The target was a bacterial protein containing a DUF440 domain. Its binding site was largely helical, with a hydrophobic surface bordered by polar and acidic residues.

Target sequence: MDFNTDILESLDDFKAFLDTKPSKELLEAVKNHIDDFMEGAYNNLDPENYEVAFEEDTGIPYDEVSEDEFMDWFIKNVLYHDDLSEIYKILKSLVKD

The starting design was a minibinder of 91 residues: SELEAARLQREADRQLAELFFKLFRLVAEQMIERMRKLGRDDVADMIEESLREHERALREGKEDPVEAVKRIGETFKELRKLVEEVKAEQQ

A model of the two together, with the target as the first chain:
């Protein structure tokens, strides 16, 4: 059974959602844990395999790619969620001073 | 109005907590798959039960969204440690 939230299904809906102004406290809590989620997924799936797979898929050496570019590829190609990559980037930026 | 703005913020907070749970589930499902491939169905079943418990709590809507996010985040840290321990045992 799945939650019926549109904010994961469309980047436009997520951006509109941000205009509803969720509390700063909740945004900070989410930001504090979201990197743990992505690192956990990365490490659970044996990161060496995805660094090489990234290079084979894109032709870009892993040590030349930004963390954001690699995470975008990972979310799209390992987690199979195109819009989540952009949502993740926005969430990371919202509480940055 | 201020009342409408407060109501909309509470709804926004609930939806953000649900988004956070969906992110947690996405990663936890990868952990479950790995544990089953390692023959650790016991660990995989524990993670699945944790997912169901958090989903139920969010659907009931009785918990403050900030506390829900913190609780899920702490659960995830525990799950990461468990998965890392199982992987270390396989080496």
């Amino acid at each position: 059974m799945d939650f019926n939230t549109d904010i994961l299904e469309s980047l436009d809906d997520f951006k509109a959602f941000l205009d509803t102004k969720p509390s700063k406290e909740l945004l900070e809590a989410v930001k504090n844990h979201i990197d743990d989620f992505m690192e956990g997924a990365y490490n659970n799936l044996d990161p060496e395999n995805y660094e090489v797979a990234f290079e084979e898929d894109t032709g870009i050496p892993y040590d030349e790619v930004s963390e954001d570019e690699f995470m975008d590829w990972f979310i799209k190609n390992v987690l199979y969620h195109d819009d989540l990559s952009e949502i993740y980037k926005i969430l990371k930026s919202l509480v940055k001073d | 109005s201020e009342l409408e703005a407060a109501r909309l913020q509470r709804e926004a907070d609930r939806q953000l907590a649900e988004l956070f749970f969906k992110l947690f589930r996405l990663v936890a499902e990868q952990m479950i798959e790995r544990m089953r491939k390692l023959g650790r169905d016991d660990v995989a079943d524990m993670i699945e039960e944790s997912l169901r418990e958090h989903e139920r709590a969010l659907r009931e809507g009785k918990e403050d969204p900030v506390e829900a996010v913190k609780r899920i985040g702490e659960t995830f840290k525990e799950l990461r440690k468990l998965v890392e321990e199982v992987k270390a045992e396989q080496q």

All structures and binding effects were predicted from modelled interfaces, and none was measured. Each candidate carried one or more binder mutations and was compared with the baseline, the best design up to that point.

## Candidate 1: L23R+Q30S

With L23R+Q30S, predicted engagement with the target was severely impaired, and no reliable pose emerged. Binder Leu23 had rested against target Ile34, Phe37 and Leu84, while Gln30 had touched target Leu79 and made a backbone hydrogen bond to Asn44. Burying a charge among hydrophobic side chains was a plausible cause, although the serine could also have contributed.

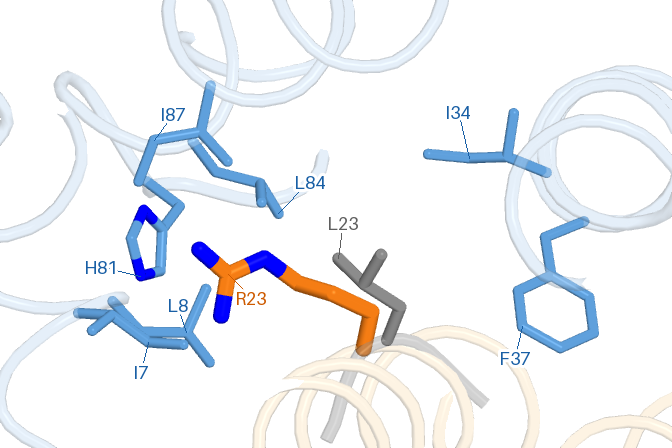
L23R laid onto the earlier pose near target Ile34, Phe37 and Leu84, with the old side chain gray, the new one orange and target residues blue. In every panel, a dashed line is a polar contact in that particular model; some don't hold up in repeat predictions, and the text doesn't count them.

## Candidate 2: F76L

F76L greatly hurt modelled binding and left the binder's placement uncertain. Its Phe76, on the third helix, had covered target Asp36, Phe37 and Gly40. Leucine is hydrophobic too, so the loss suggested that this surface needed the reach and flat face of a ring.

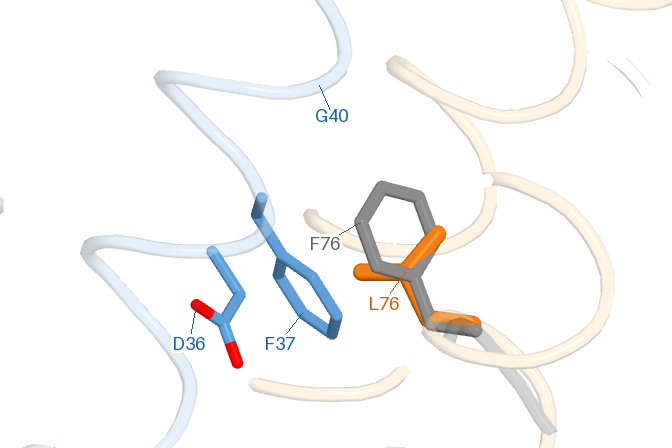
F76L laid onto the earlier pose beside target Asp36, Phe37 and Gly40.

## Candidate 3: Q15R+K87R

Incorporating Q15R+K87R left predicted affinity about the same. Binder Arg15 lay against target Phe17, as the glutamine had. Binder Arg87 kept the lysine's hydrogen bond to the backbone of target Asn43 but lacked its salt bridge to Asp46. The starting design remained the baseline.

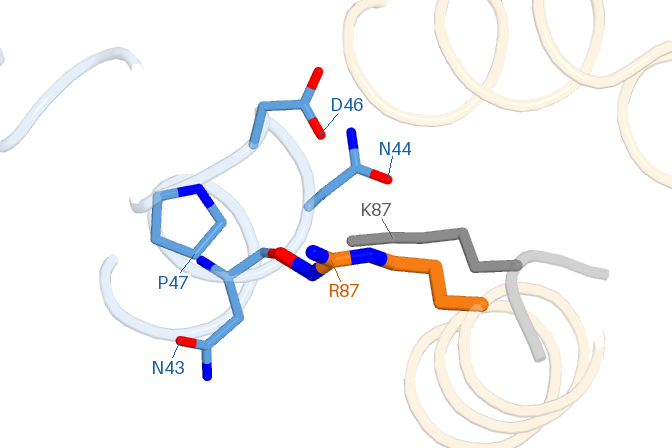
K87R beside target Asn43, Asn44 and Asp46.

## Candidate 4: P65L+K87R

Computed affinity improved after P65L+K87R, and this candidate became the baseline. Here binder Arg87 held both the Asn43 backbone and Asp46 of the target. Binder Leu65 only grazed target Leu26, which the proline had contacted more fully. Elsewhere, binder Leu19 left target Leu8 and met Ile87 and Leu91. The gain may have reflected this reseating of the first helix, but neither mutation was tested alone.

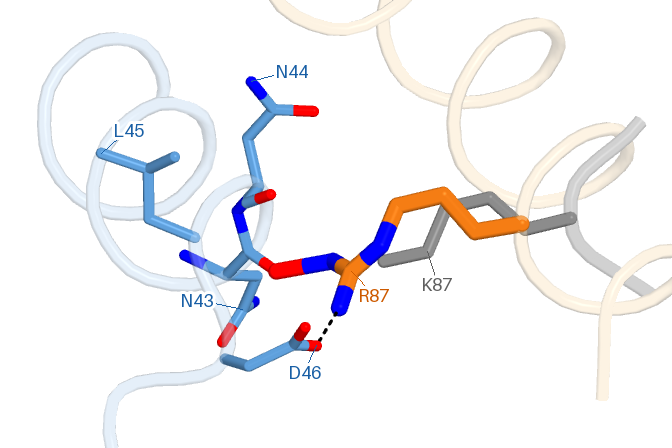
K87R with target Asn43 and Asp46.

## Candidate 5: Q15R+L26R

Q15R+L26R made little difference to predicted binding and was not retained. Binder Arg15 gave up target Phe17 for a marginal contact with Asp13. Binder Leu26 had lain against target His81, Asp83 and Leu84, whereas the arginine found no lasting partner despite the nearby acids.

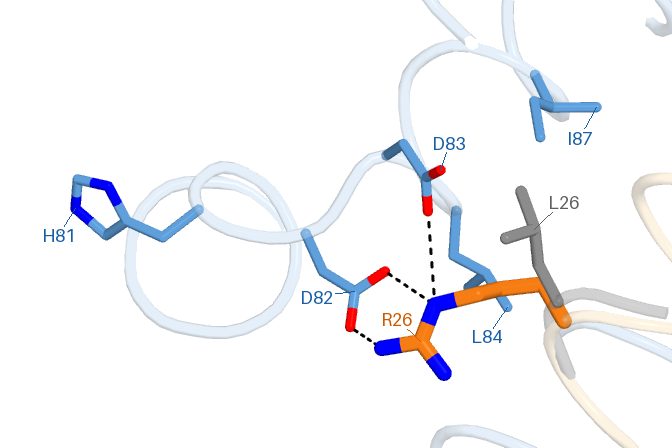
L26R near target His81, Asp82, Asp83 and Leu84.

## Candidate 6: E11Q+K22L+L26R+Q30I

With E11Q+K22L+L26R+Q30I, modelled engagement was enhanced, and all four mutations entered the baseline. Binder Arg26 now formed salt bridges with target Asp82 and Asp83. Binder Leu22 settled against target Leu8 and Ile87, where the lysine had only brushed the surface, and binder Ile30 exchanged target Leu79 for Asn44 and Leu45. Position 11 had no stable target contact before or after. Charge pairing and added hydrophobic contact were both plausible contributors.

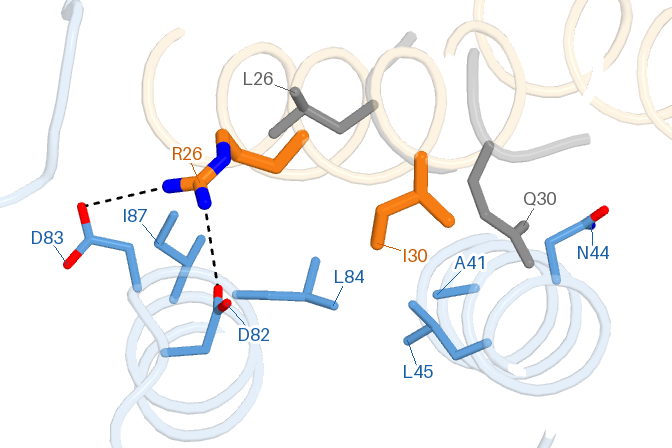
L26R and Q30I with target Asn44, Leu45, Asp82 and Asp83.

## Candidate 7: Q9N+R26N

Q9N+R26N hurt predicted binding. The shorter binder Asn9 lost target Ser23 and only skimmed Thr20 and Lys21. Binder Asn26 replaced the salt bridges with a hydrogen bond to the backbone of target Leu79 and contact with Tyr80. The pose shifted, and binder Leu19 lost target Leu91. Both ends of the first helix's contact surface had changed, so neither mutation could be singled out.

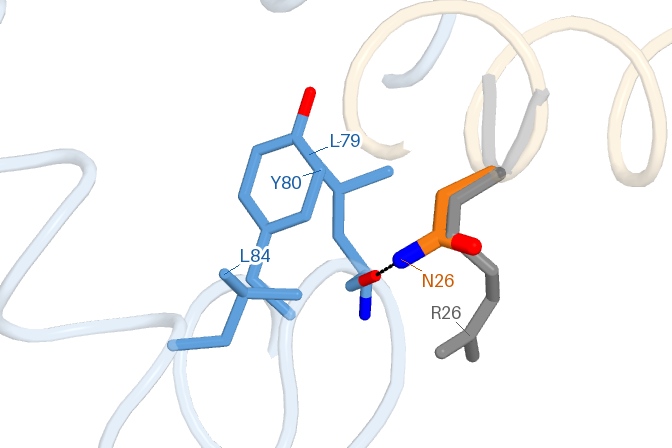
R26N near target Leu79, Tyr80 and Leu84, with the old binder laid onto the new pose.

## Candidate 8: Q15R

Incorporating Q15R alone raised predicted affinity and gave a new baseline. The glutamine had touched target Phe14 and Phe17, and the arginine kept only Phe17, so local contacts did not explain the gain. Further along the helix, binder Leu23, Arg26 and Ile30 picked up target Met38, Leu84 and Ala41, respectively, suggesting a closer overall fit. Since the earlier candidates containing Q15R had been neutral, its value seemed to depend on the surrounding sequence.

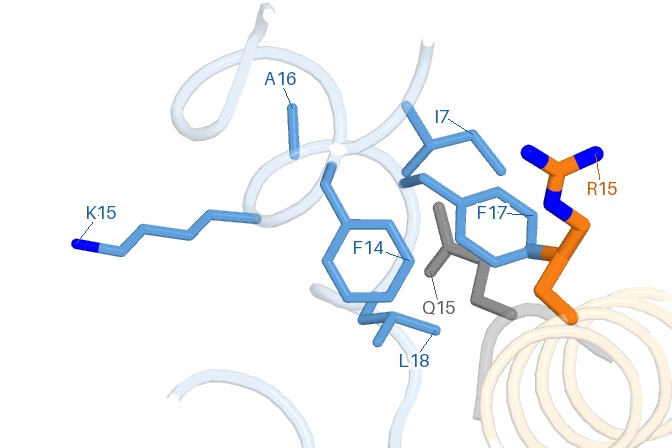
Q15R beside target Phe14 and Phe17.

## Candidate 9: R15W+I72E

Computed affinity fell sharply after R15W+I72E, and the complex could not be modelled with confidence. Binder Arg15 had contacted target Phe17, while Ile72, on the third helix, had lain at the edge of target Phe37. A glutamate there might have disturbed the hydrophobic interface or the binder's own core, but the bulky tryptophan was also a possible cause.

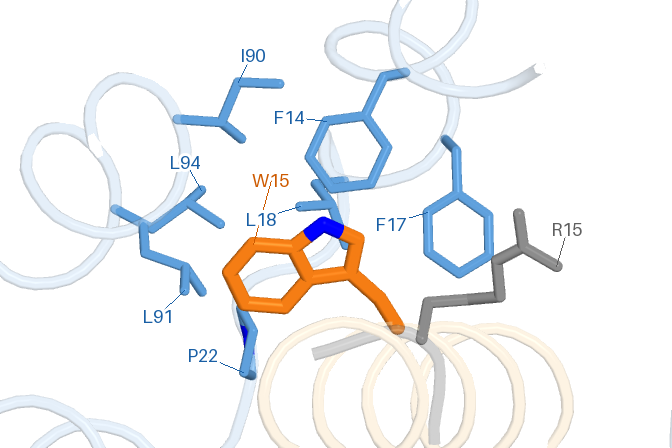
R15W laid onto the earlier pose near target Phe14, Phe17 and Leu18.

## Candidate 10: A17K+L22I

A17K+L22I made the binder engage far worse in the prediction. Binder Lys17 lost the alanine's light contact with target Leu26. Binder Leu22, which in this baseline rested against target Phe3, became an isoleucine that just reached His81. The pose moved, and binder Asp13 lost its hydrogen bond to the backbone of target Ser23. Either the longer, charged side chain or the altered branching could have displaced the helix.

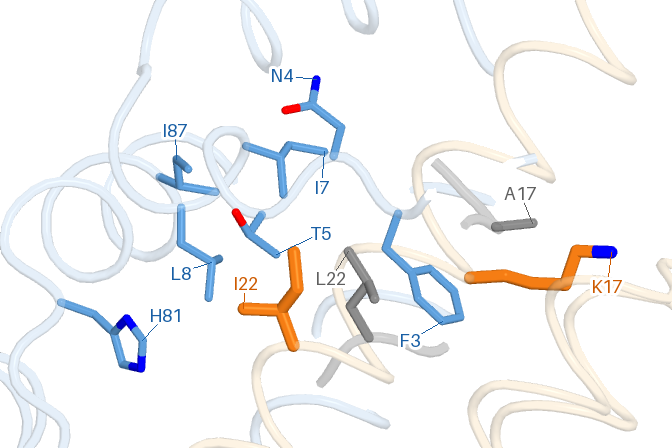
L22I and A17K with target Phe3, Ile7 and His81.

## Candidate 11: R15W

With R15W alone, predicted engagement was impaired. The tryptophan left target Phe17 for Ile7 and Phe14, and binder Leu22 gained target Asn4, but these new contacts evidently did not compensate. The loss was smaller than with R15W+I72E, which implicated the glutamate in that candidate's much larger decline.

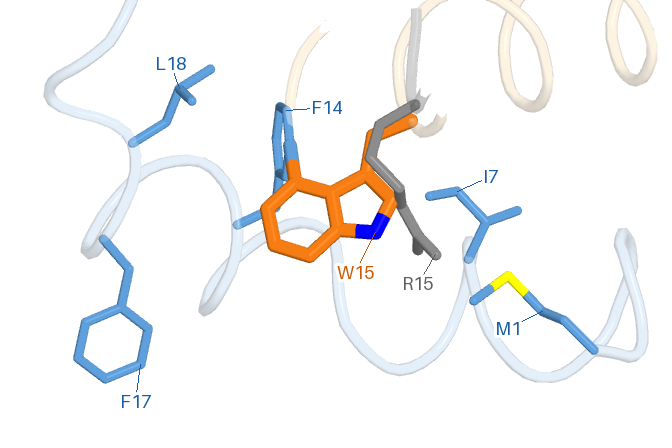
R15W among target Ile7, Phe14 and Phe17.

## Candidate 12: R87Q

R87Q hurt modelled binding. Binder Arg87 had hydrogen-bonded to the backbone of target Asn43, whereas the glutamine bonded to Asn44 instead. Binder Arg26 also lost its salt bridge to target Asp82. A long, basic side chain, whether lysine or arginine, seemed better suited to reaching Asn43 beside the acidic Asp46.

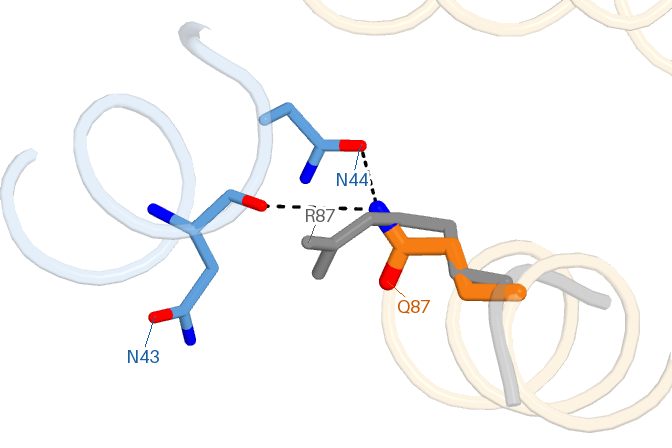
R87Q beside target Asn43 and Asn44.

## Candidate 13: G73N

Incorporating G73N reduced predicted affinity. Binder Gly73 had sat just within reach of target His33 and Phe37, and the asparagine added a hydrogen bond and closer contact with His33. However, binder Phe20 lost target Ile34, and binder Leu23 lost Met38 and Tyr88. The added side chain probably acted as a wedge, gaining a polar contact at the expense of the hydrophobic centre.

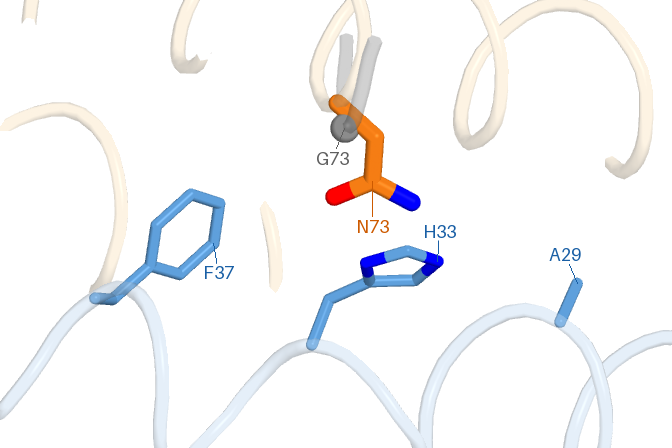
G73N facing target His33 and Phe37.

## Candidate 14: D13N+L22V+R59E+L65K

Computed affinity was much reduced after D13N+L22V+R59E+L65K. Binder Asp13 had hydrogen-bonded to both the side chain and backbone of target Ser23, but the asparagine merely brushed Phe17 in a shifted pose. Binder Val22 kept little contact with target Phe3, Glu59 lost the arginine's hold on target Met1, and Lys65 had no stable partner. With several anchors weakened together, the loss could not be assigned to one.

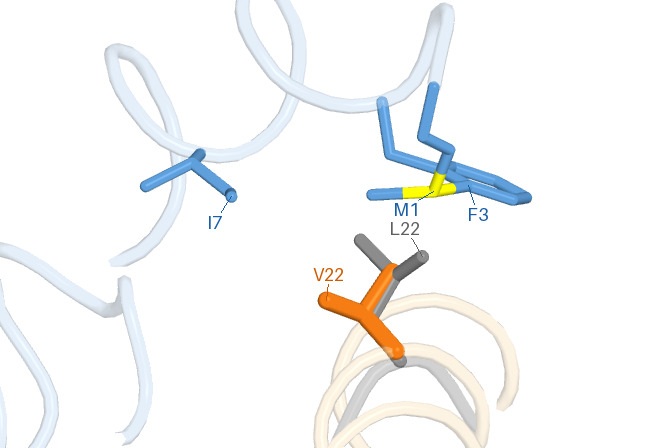
L22V near target Met1, Phe3 and Ile7, with the old binder laid onto the new pose.

## Candidate 15: M31F

M31F left the binder's predicted affinity essentially unchanged and was not kept. The phenylalanine lay against target Gly40 and Asn44, where the methionine had only grazed Asn44. Meanwhile, binder Arg34 lost its contact and backbone hydrogen bond with target Asn44, and binder Ile30 lost Ala41. The ring appeared to gain about as much as its neighbours gave up.

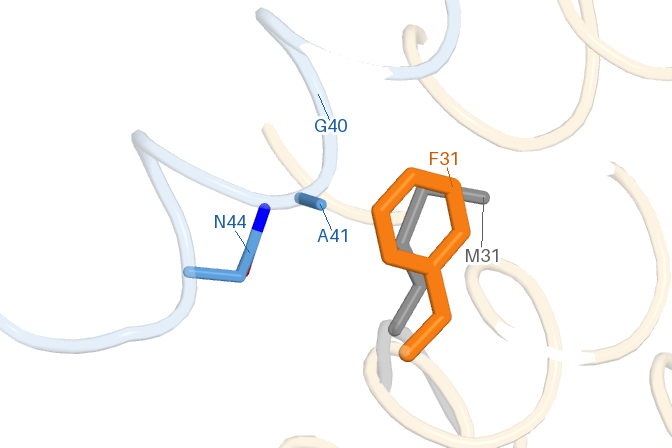
M31F beside target Gly40, Ala41 and Asn44.

## Candidate 16: L19I

With L19I, modelled engagement was impaired. Binder Leu19 had fitted among target Phe14, Ile87, Ile90 and Leu91, but the isoleucine retained only Leu91, and binder Leu23 lost target Met38. Because the two residues are isomers, shape was the likely explanation: isoleucine branches nearer the backbone and puts less bulk deep in the pocket.

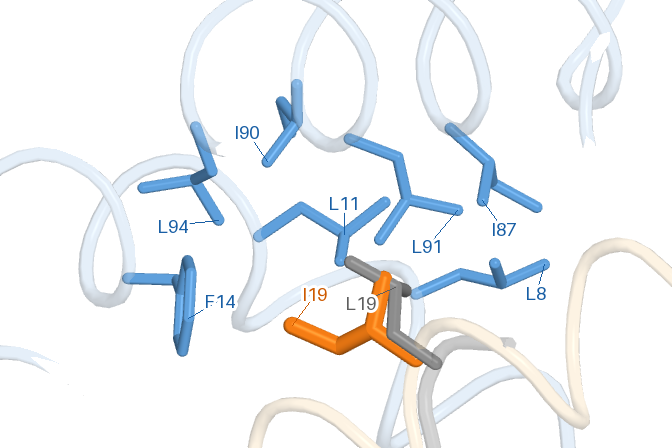
L19I among target Phe14, Ile87, Ile90 and Leu91.

## Candidate 17: L8E+Q11E

L8E+Q11E hurt predicted binding. Binder Leu8 had made only glancing contact with target Thr20, and neither glutamate contacted the target consistently. At a distance, binder Arg34 lost its salt bridge to target Asp46 and binder Arg59 lost contact with Met1. Local contacts offered little explanation, although added negative charge may have been unfavourable against this acidic target.

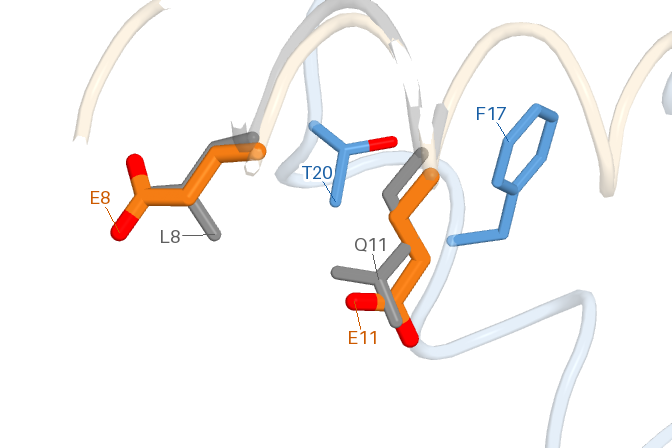
L8E and Q11E near target Phe17 and Thr20.

## Candidate 18: F76Y+K77R

Incorporating F76Y+K77R greatly reduced computed affinity. Binder Tyr76 kept contact with target Asp36 and Phe37 and added a hydrogen bond to the Asp36 backbone, while binder Arg77 remained marginal near target His33. Yet binder Leu23 lost target Ile34 and Met38, and binder Arg26 exchanged its Asp82 salt bridge for backbone hydrogen bonds to Val78 and Leu79. Accommodating the hydroxyl may have disturbed the central fit, though the arginine's role was not separated.

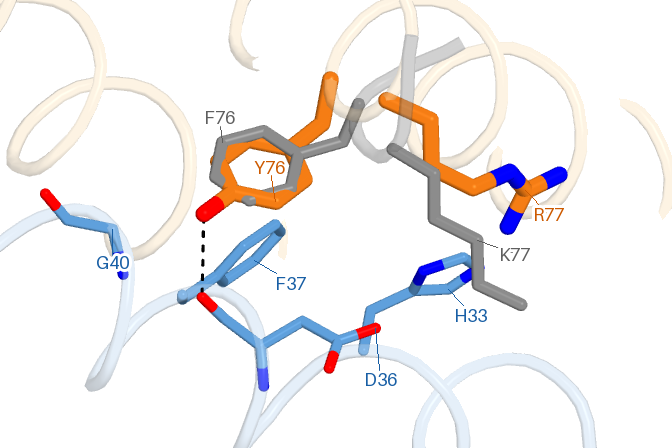
F76Y and K77R with target His33, Asp36 and Phe37.

## Candidate 19: L22K

Predicted affinity declined after L22K, which restored the starting residue. The lysine left target Phe3 and only skirted Asn4 and Ile87, and binder Arg34 lost its hydrogen bond to the backbone of target Asn44. This isolated reversal suggested that hydrophobic contact from binder Leu22 had contributed to the gain in candidate 6.

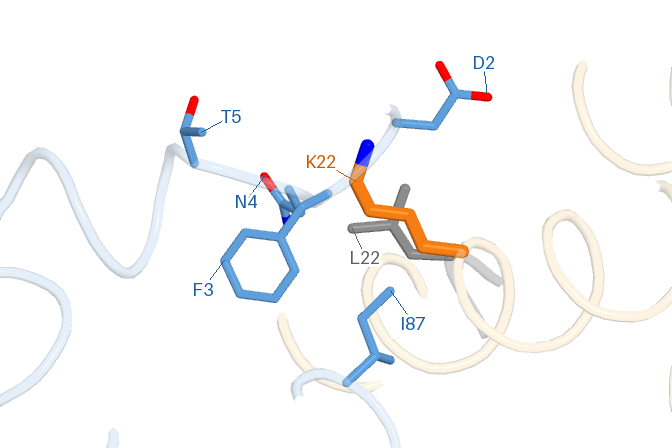
L22K near target Phe3, Asn4 and Ile87.

## The final design

The best design overall was candidate 8, carrying E11Q+Q15R+K22L+L26R+Q30I+P65L+K87R. It was predicted to bind far better than the starting design, and its interface was modelled with confidence.

Final sequence: SELEAARLQRQADRRLAELFFLLFRRVAEIMIERMRKLGRDDVADMIEESLREHERALREGKEDLVEAVKRIGETFKELRKLVEEVRAEQQ

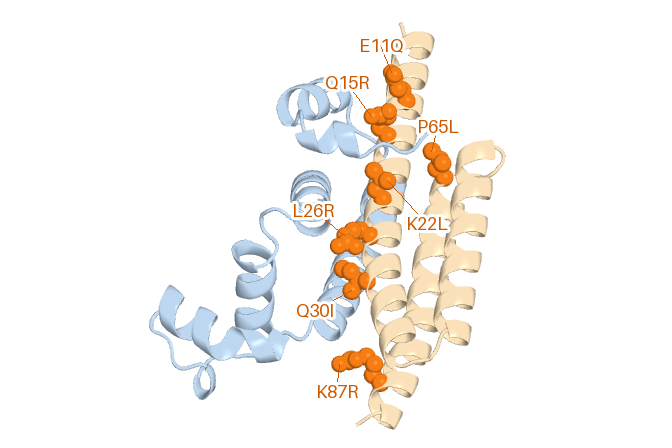
The final complex, with the target pale blue, the binder pale orange and side chains that differ from the start as orange spheres.

The predictions favoured a closely fitted hydrophobic centre on the binder's first helix. Binder Leu16 and Phe20 covered the target from Leu26 to Phe37, Leu19 filled the pocket at target Phe14, Ile90 and Leu91, and Leu23 lay among target Ile34, Phe37, Met38 and Leu84. Leucine at binder position 22 suited target Phe3. On the third helix, the models preferred phenylalanine at 76 against target Phe37, with glycine at 73 leaving room for close approach.

Around this centre, the preferred designs kept polar anchors: binder Asp13 at target Ser23, Arg59 at Met1, Arg26 at Asp82, Arg34 at Asp46 and Arg87 at Asn43, with Arg15 resting against Phe17. The predictions weighed against charge in or beside the hydrophobic centre, beta-branched replacements for its leucines, tryptophan at 15 and added acids near the binder's N-terminus, although several of these changes were tested only in combination. They also disfavoured new hydrogen bonds that came at the cost of packing around binder Leu23.